The nanobody in this study covered a mixed surface: a helical stretch bearing tyrosine, methionine and tryptophan side chains, a short strand, and loops offering serine and aspartates as polar partners. That surface belonged to a bacterial polymerase beta nucleotidyltransferase domain-containing protein, possibly just one domain of it. All structures and binding effects described here were computed, and none was measured.

Target: MVAQEIRDIVSRFVEVVASRGIHIDKTMLYGSFATGTQTPDSDLDIAVISCDFGRDRYTEGKMLMQIAWRIDSRLHPVPVSIDSYMNDTWIPLIYEIREHGVEVS

Starting nanobody: QVQLQESGGGLVQPGGSLRLSCAASGFTESILAYRWYRQAPGEEREFVAFIPSFGDGTNYADSVKGRFTISRDNGKNTLYLQMNSLKPEDTAVYFCVAWGAFGGTSWGQGTQVTVSS

The two are predicted to dock like this:
């Protein structure tokens, strides 16, 4: 369902994130690429779920964005703690990731 | 919440220049990156340019490389697009976009650029 080009981009992103010492529990593609409604210039919305996230989400988000834009300018990463992913289902972003997301790594 | 307002569009002759502005307001500290998109009548929206809100680096669509320059002034919460050597195919509504740290995306209303003799 998800094109190989997209899987390759995500794989490279995840590799760099992991090389920074972040333990990645799960990587979820969400948004238009997950639902098949994408256009060629749609954002690649990626949730990086990690036990290492949750302490300072702004700083975590900046780190992910710094990695992402050097790989593909469509990548829009979001850090998500594993606790929030499992437990915060009333939060709209978490709900969308869980309900409409596709695991890609 | 982030609100975006474009300005600076207009009518210009081929070979001319325009500078678009995009003023951000609201929770602007959440912004991690800015983009410009454009959409011509009857066509899909097209990526134009990208700039992170911190550090250095930019990215451009091949069709505008060397002619357009994206920049930002974080002190004024303003994004710019300097458009030089304009061509009729650059005619479109131009939108600024902000990506938030927590997954949110905000769009401006758009500003019309028309390149015609």
């Amino acid at each position: 369902m998800v094109a190989q080009e997209i899987r390759d981009i995500v794989s490279r992103f995840v590799e760099v994130v992991a090389s920074r010492g972040i333990h990645i529990d799960k990587t979820m593609l969400y948004g238009s690429f997950a639902t098949g409604t994408q256009t060629p210039d749609s954002d690649l919305d990626i949730a990086v779920i990690s036990c290492d996230f949750g302490r300072d989400r702004y700083t975590e988000g900046k780190m992910l964005m710094q990695i992402a834009w050097r790989i593909d300018s469509r990548l829009h990463p979001v850090p998500v703690s594993i606790d929030s992913y499992m437990n915060d289902t009333w939060i709209p972003l978490i709900y969308e990731i869980r309900e409409h997301g596709v695991e890609v790594s | 919440q982030v609100q975006l307002q474009e300005s600076g569009g207009g009518l210009v002759q081929p070979g001319g220049s325009l500078r678009l502005s995009c003023a951000a307001s609201g929770f602007t500290e959440s912004i991690l990156a800015y983009r410009w998109y454009r959409q011509a009548p009857g066509e899909e929206r097209e990526f134009v340019a990208f700039i992170p809100s911190f550090g250095d680096g930019t990215n451009y669509a091949d069709s505008v490389k060397g002619r357009f320059t994206i920049s930002r002034d974080n002190g004024k919460n303003t994004l710019y697009l300097q458009m030089n050597s304009l061509k009729p195919e650059d005619t479109a509504v131009y939108f600024c976009v902000a990506w938030g740290a927590f997954g949110g995306t905000s769009w401006g209303q758009g500003t019309q650029v028309t390149v015609s003799s």

Residues were numbered sequentially along each chain, without an antibody numbering scheme. A script chose the mutations, all in the nanobody, and each variant was built on and compared with the incumbent, the best design up to that point.

The first variant carried A101V in CDR3, where alanine rested against the target's Tyr58. The result was a predicted gain, and it became the incumbent. Valine kept that contact and also reached the target's Gly61, so its two extra methyl groups probably filled a little space against the helix.

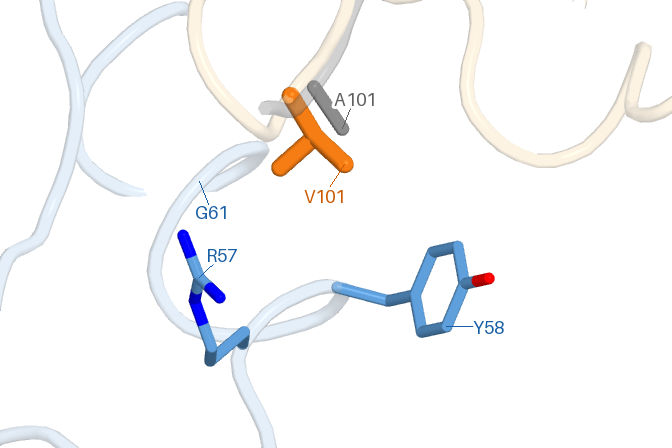
A101V beside the target's Arg57, Tyr58 and Gly61, with the old side chain gray, the new one orange and target residues blue. Only one of the repeated predictions is pictured each time, with dashes for its possible hydrogen bonds; only those that persist from model to model count as bonds in the text.

Next, G57R in CDR2 was paired with F102L in CDR3. The glycine had grazed the target's Trp69, and the phenylalanine had lain against its Arg57 and Tyr58. This variant ranked worse. The new arginine packed on the target's Trp69 and Arg70, bringing like charges together, while leucine retained only the target's Arg57. The nanobody's Leu32 picked up Tyr58, but hydrogen bonds to the target's Ser73 and His76 vanished, as did packing on its Arg74. Repulsion may have contributed, though neither mutation was tested alone.

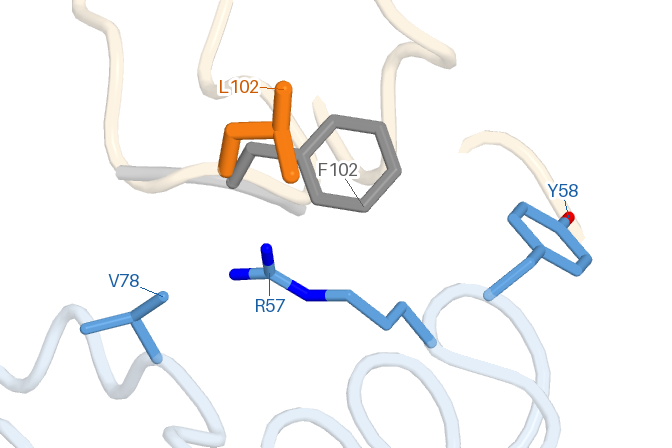
F102L with the target's Arg57, Tyr58 and Val78.

F102G removed the same phenylalanine ring, this time alongside N59D in CDR2, where asparagine packed on and hydrogen-bonded to the target's Ser73. Predicted affinity increased, and both mutations were kept. Aspartate preserved the Ser73 contacts, while glycine only brushed the target's Arg57, Val78 and Leu93. A carboxylate may have been a better hydrogen-bond acceptor, or glycine may have let CDR3 settle, but the contacts alone did not explain the gain.

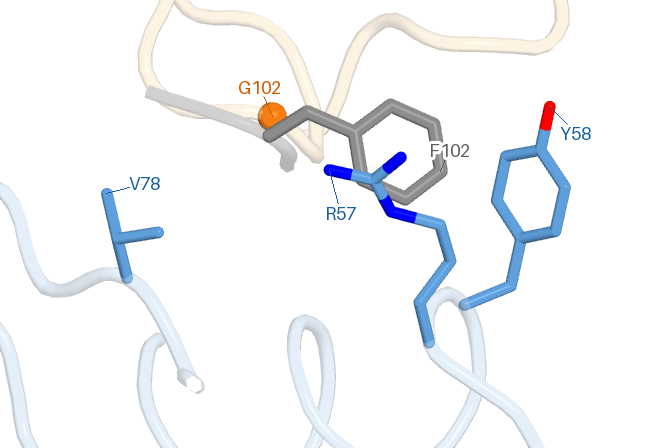
F102G with the target's Arg57, Tyr58 and Val78.

G57T replaced the glycine skimming the target's Trp69, while V101A undid the valine touching its Tyr58. The pair underperformed badly in silico, and no reliable binding pose emerged. Reduced packing in CDR3 or a branched side chain in the CDR2 loop could have been responsible.

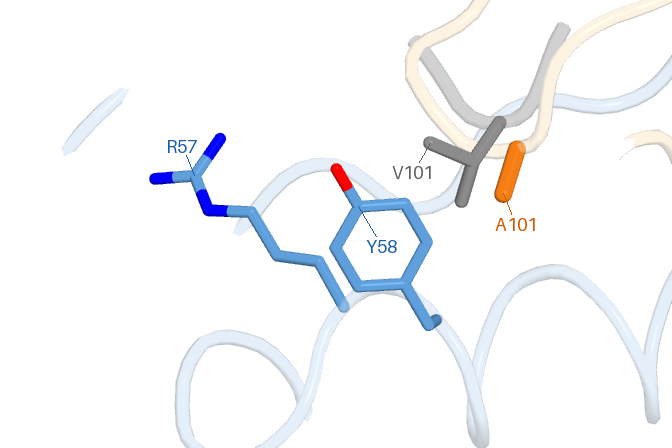
V101A next to the target's Arg57 and Tyr58.

On its own, G57W put the largest side chain at that lightly touching position near the target's Trp69. It brought a large predicted loss, with no dependable model of the complex. The site may have lacked room, or the loop may have needed a backbone shape that glycine adopts most easily.

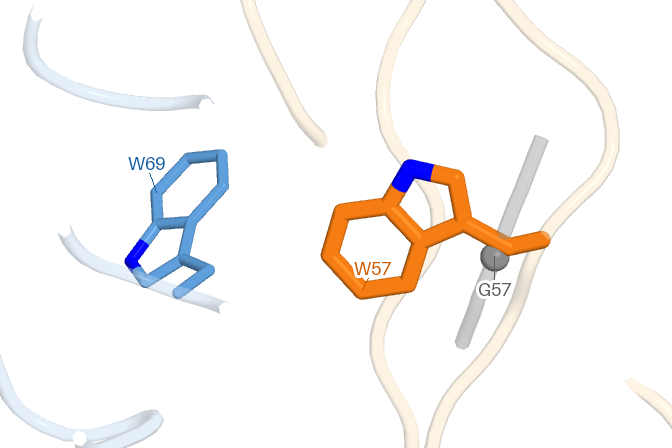
G57W near the target's Trp69.

R35S altered a CDR1 arginine that hydrogen-bonded to the backbone of the target's Ser73, and G102S altered the glycine loosely adjoining its Arg57, Val78 and Leu93. Together they were predicted to be very harmful, leaving the nanobody's placement uncertain. Serine was probably too short to replace the arginine's bond, although the CDR3 mutation could also have mattered.

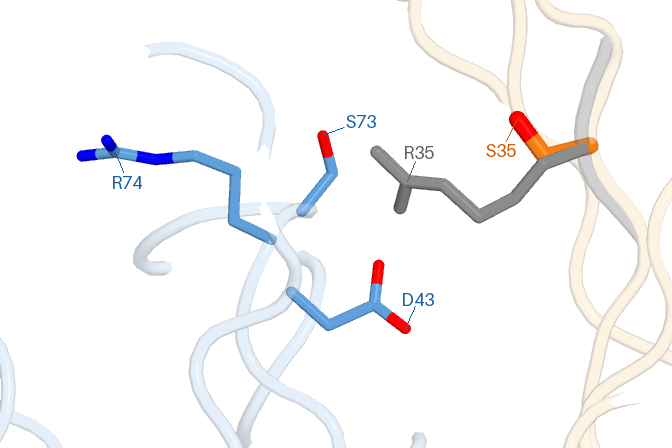
R35S overlaid on the earlier design's pose, with the target's Asp43, Ser73 and Arg74.

Another variant joined S30G, at a CDR1 serine with only a glancing contact to the target's Tyr58, to F54Y, at a CDR2 phenylalanine lying across its Lys62, Met65 and Gln66. It ranked far worse. Glycine still grazed Tyr58, but tyrosine held only Lys62. The nanobody's Arg35 gained a salt bridge to the target's Asp43, while its Trp99 lost the target's Arg74. The added hydroxyl may have pushed the ring off its seat on the helix.

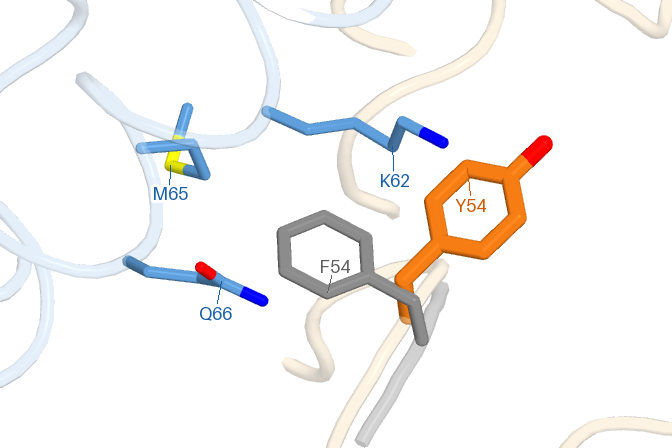
F54Y against the target's Lys62, Met65 and Gln66.

A33W enlarged a CDR1 alanine that sat against the target's Met65. Predicted affinity fell sharply, and the complex could not be modelled with confidence. With several nanobody side chains already gathered around that methionine, an indole ring probably had nowhere to go.

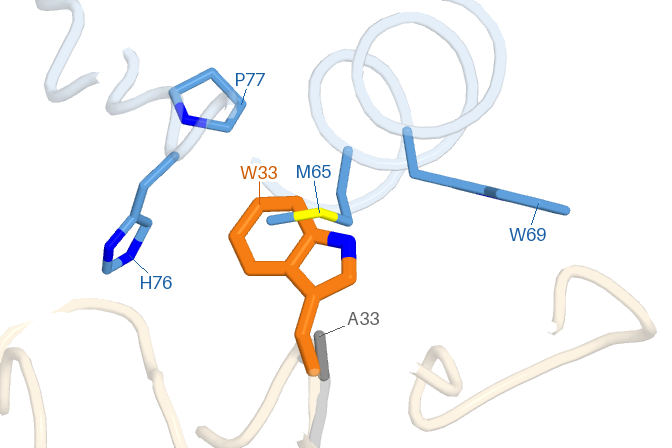
A33W superimposed on the earlier design's pose, with the target's Met65, Trp69, His76 and Pro77.

S30T added a methyl group to the serine at the fringe of the target's Tyr58. The variant underperformed severely in silico and gave no trustworthy pose. So faint an original contact did not account for an effect of this size.

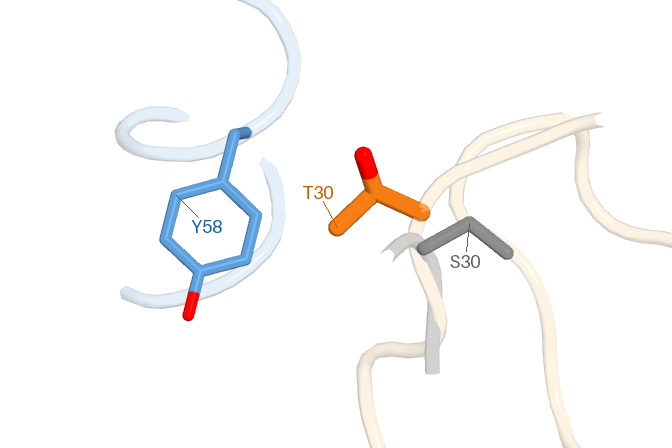
S30T beside the target's Tyr58.

F54Y then appeared alone, again changing the ring that spanned the target's Lys62, Met65 and Gln66. A large predicted loss followed, with no convincing pose. The hydroxyl was therefore enough to do the damage without S30G, perhaps because it crowded the helix or was buried without a partner.

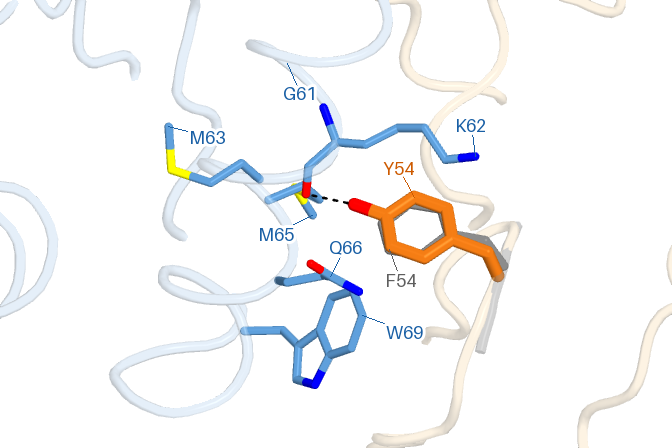
F54Y with the target's Gly61, Lys62, Met63, Met65, Gln66 and Trp69.

D59N restored asparagine at the hydrogen bond to the target's Ser73, and V101G removed the side chain touching its Tyr58. This combination ranked much worse, and its binding position was unresolved. Loss of the charge, loss of packing, or a floppier CDR3 with a longer run of glycines were all plausible causes.

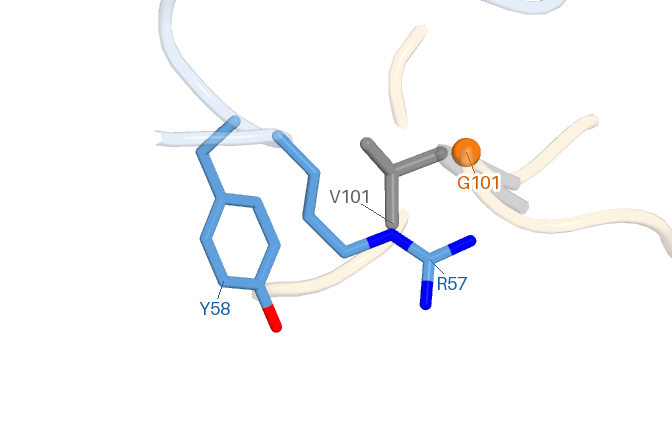
V101G placed on the earlier design's pose, with the target's Arg57 and Tyr58.

The same two contacts, aspartate with the target's Ser73 and valine with its Tyr58, were changed by D59T and V101M. Predicted affinity decreased steeply, with no credible pose to inspect. Threonine may have been too short for the hydrogen bond, or methionine too long for the space valine occupied.

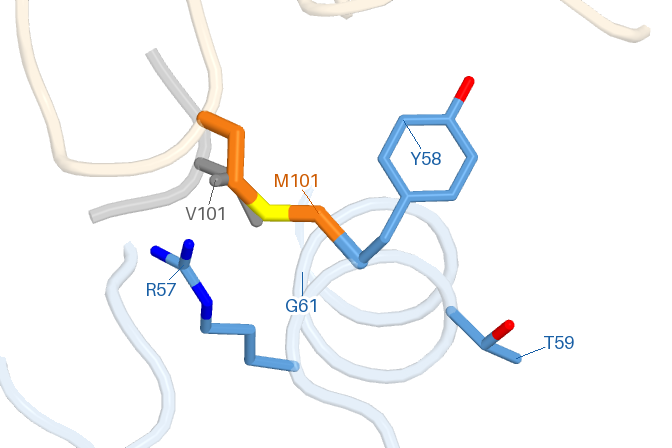
V101M among the target's Arg57, Tyr58, Thr59 and Gly61.

G100L and G102R gave side chains to CDR3 glycines, the former just touching the target's His76 and the latter its Arg57, Val78 and Leu93. They were predicted to be strongly harmful, and no well-defined complex resulted. Leucine may have crowded the target's strand, and arginine may have been repelled by the target's Arg57.

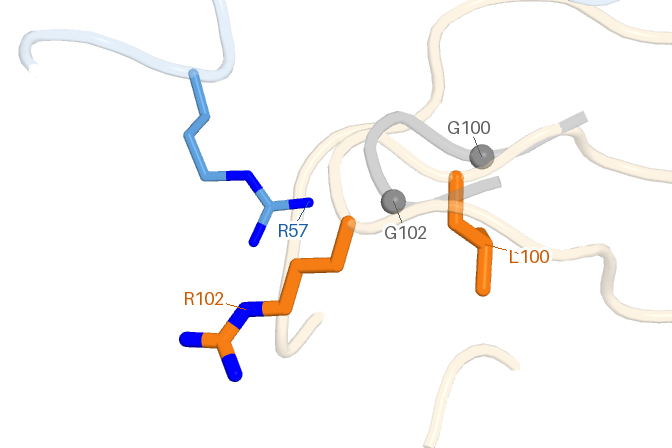
G102R and G100L near the target's Arg57.

In CDR2, P52F replaced a proline packed on the target's Trp69, and G57K replaced the glycine at that ring's edge. The outcome was a heavy predicted loss, without a reliable pose. Phenylalanine may have been too bulky, although lysine also displaced a glycine whose replacement alone had already proved costly in the model.

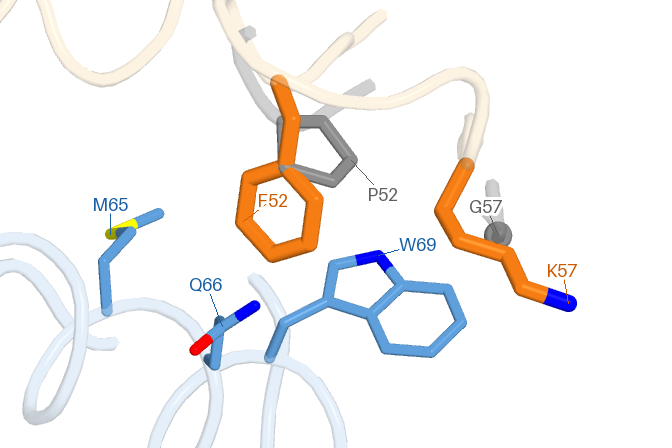
P52F and G57K with the target's Met65, Gln66 and Trp69.

D56W changed a CDR2 aspartate in slight contact with the target's Trp69 and Arg70, while G57I changed the neighboring glycine, also close to Trp69. The variant ranked far below the incumbent and could not be placed confidently. Losing the glycine may have sufficed, but removing a negative charge near the target's Arg70 could have added to the cost.

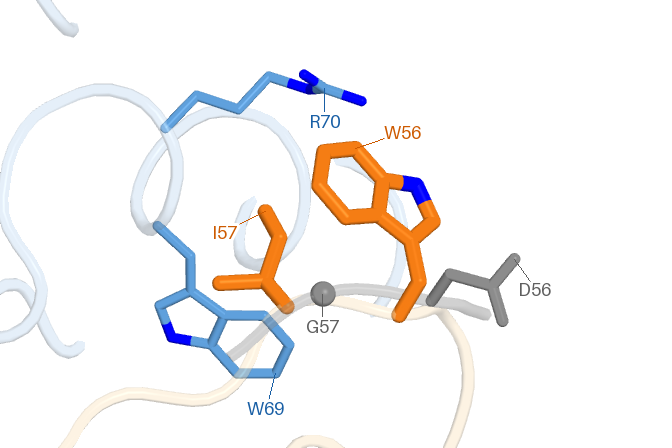
D56W and G57I beside the target's Trp69 and Arg70.

P52L swapped the proline against the target's Trp69, and G55S changed a CDR2 glycine that had no consistent target contact. This variant outperformed the incumbent in silico and replaced it. Leucine maintained the packing on Trp69, and serine formed a new hydrogen bond to the target's Gln66. That bond and a better aliphatic fit were both plausible explanations, which the paired test could not separate.

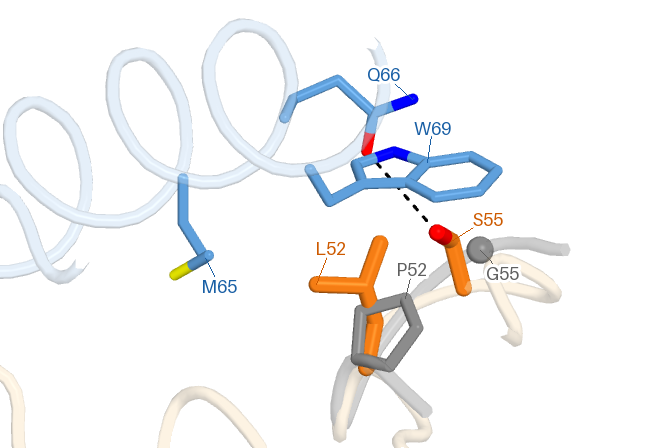
P52L and G55S with the target's Met65, Gln66 and Trp69.

That design, carrying P52L, G55S, N59D, A101V and F102G, was the best overall. It ranked far better than the starting nanobody and had a confidently predicted interface.

Final nanobody: QVQLQESGGGLVQPGGSLRLSCAASGFTESILAYRWYRQAPGEEREFVAFILSFSDGTDYADSVKGRFTISRDNGKNTLYLQMNSLKPEDTAVYFCVAWGVGGGTSWGQGTQVTVSS

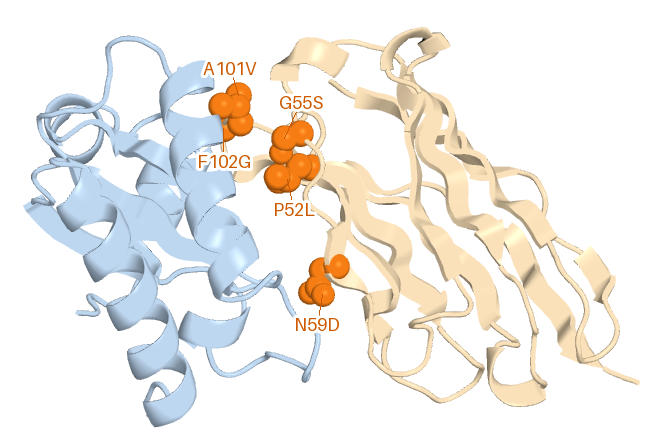
The whole final complex, with the target pale blue, the nanobody pale orange and side chains that differ from the start as orange spheres.

For this target, the predictions favored close hydrophobic packing along the helix. The nanobody's Leu32, Phe50, Phe54 and Trp99 surrounded the target's Met65, while its Phe50 and Leu52 covered Trp69 and its compact Val101 met the target's Arg57 and Tyr58.

Polar contacts completed the modelled interface. The nanobody's Ser55 bonded to the target's Gln66, its Arg35 and Asp59 to Ser73, its Tyr37 and Trp99 to Asp43, and its Phe47 backbone to Asp41. Leu32, Tyr37, Phe47, Phe50 and Trp99 were never mutated, so their importance was inferred from contacts alone, and the preferences for Leu52, Ser55, Asp59 and Gly102 came from paired mutations.

The predictions also favored leaving the nanobody's Ser30, Ala33, Phe54 and Gly57 as they were: threonine at 30, tryptophan at 33, tyrosine at 54 and every variant replacing Gly57 ranked worse. Less certainly, they argued against adding positive charge near the target's Arg57 or Arg70, or bulk at the CDR3 glycines.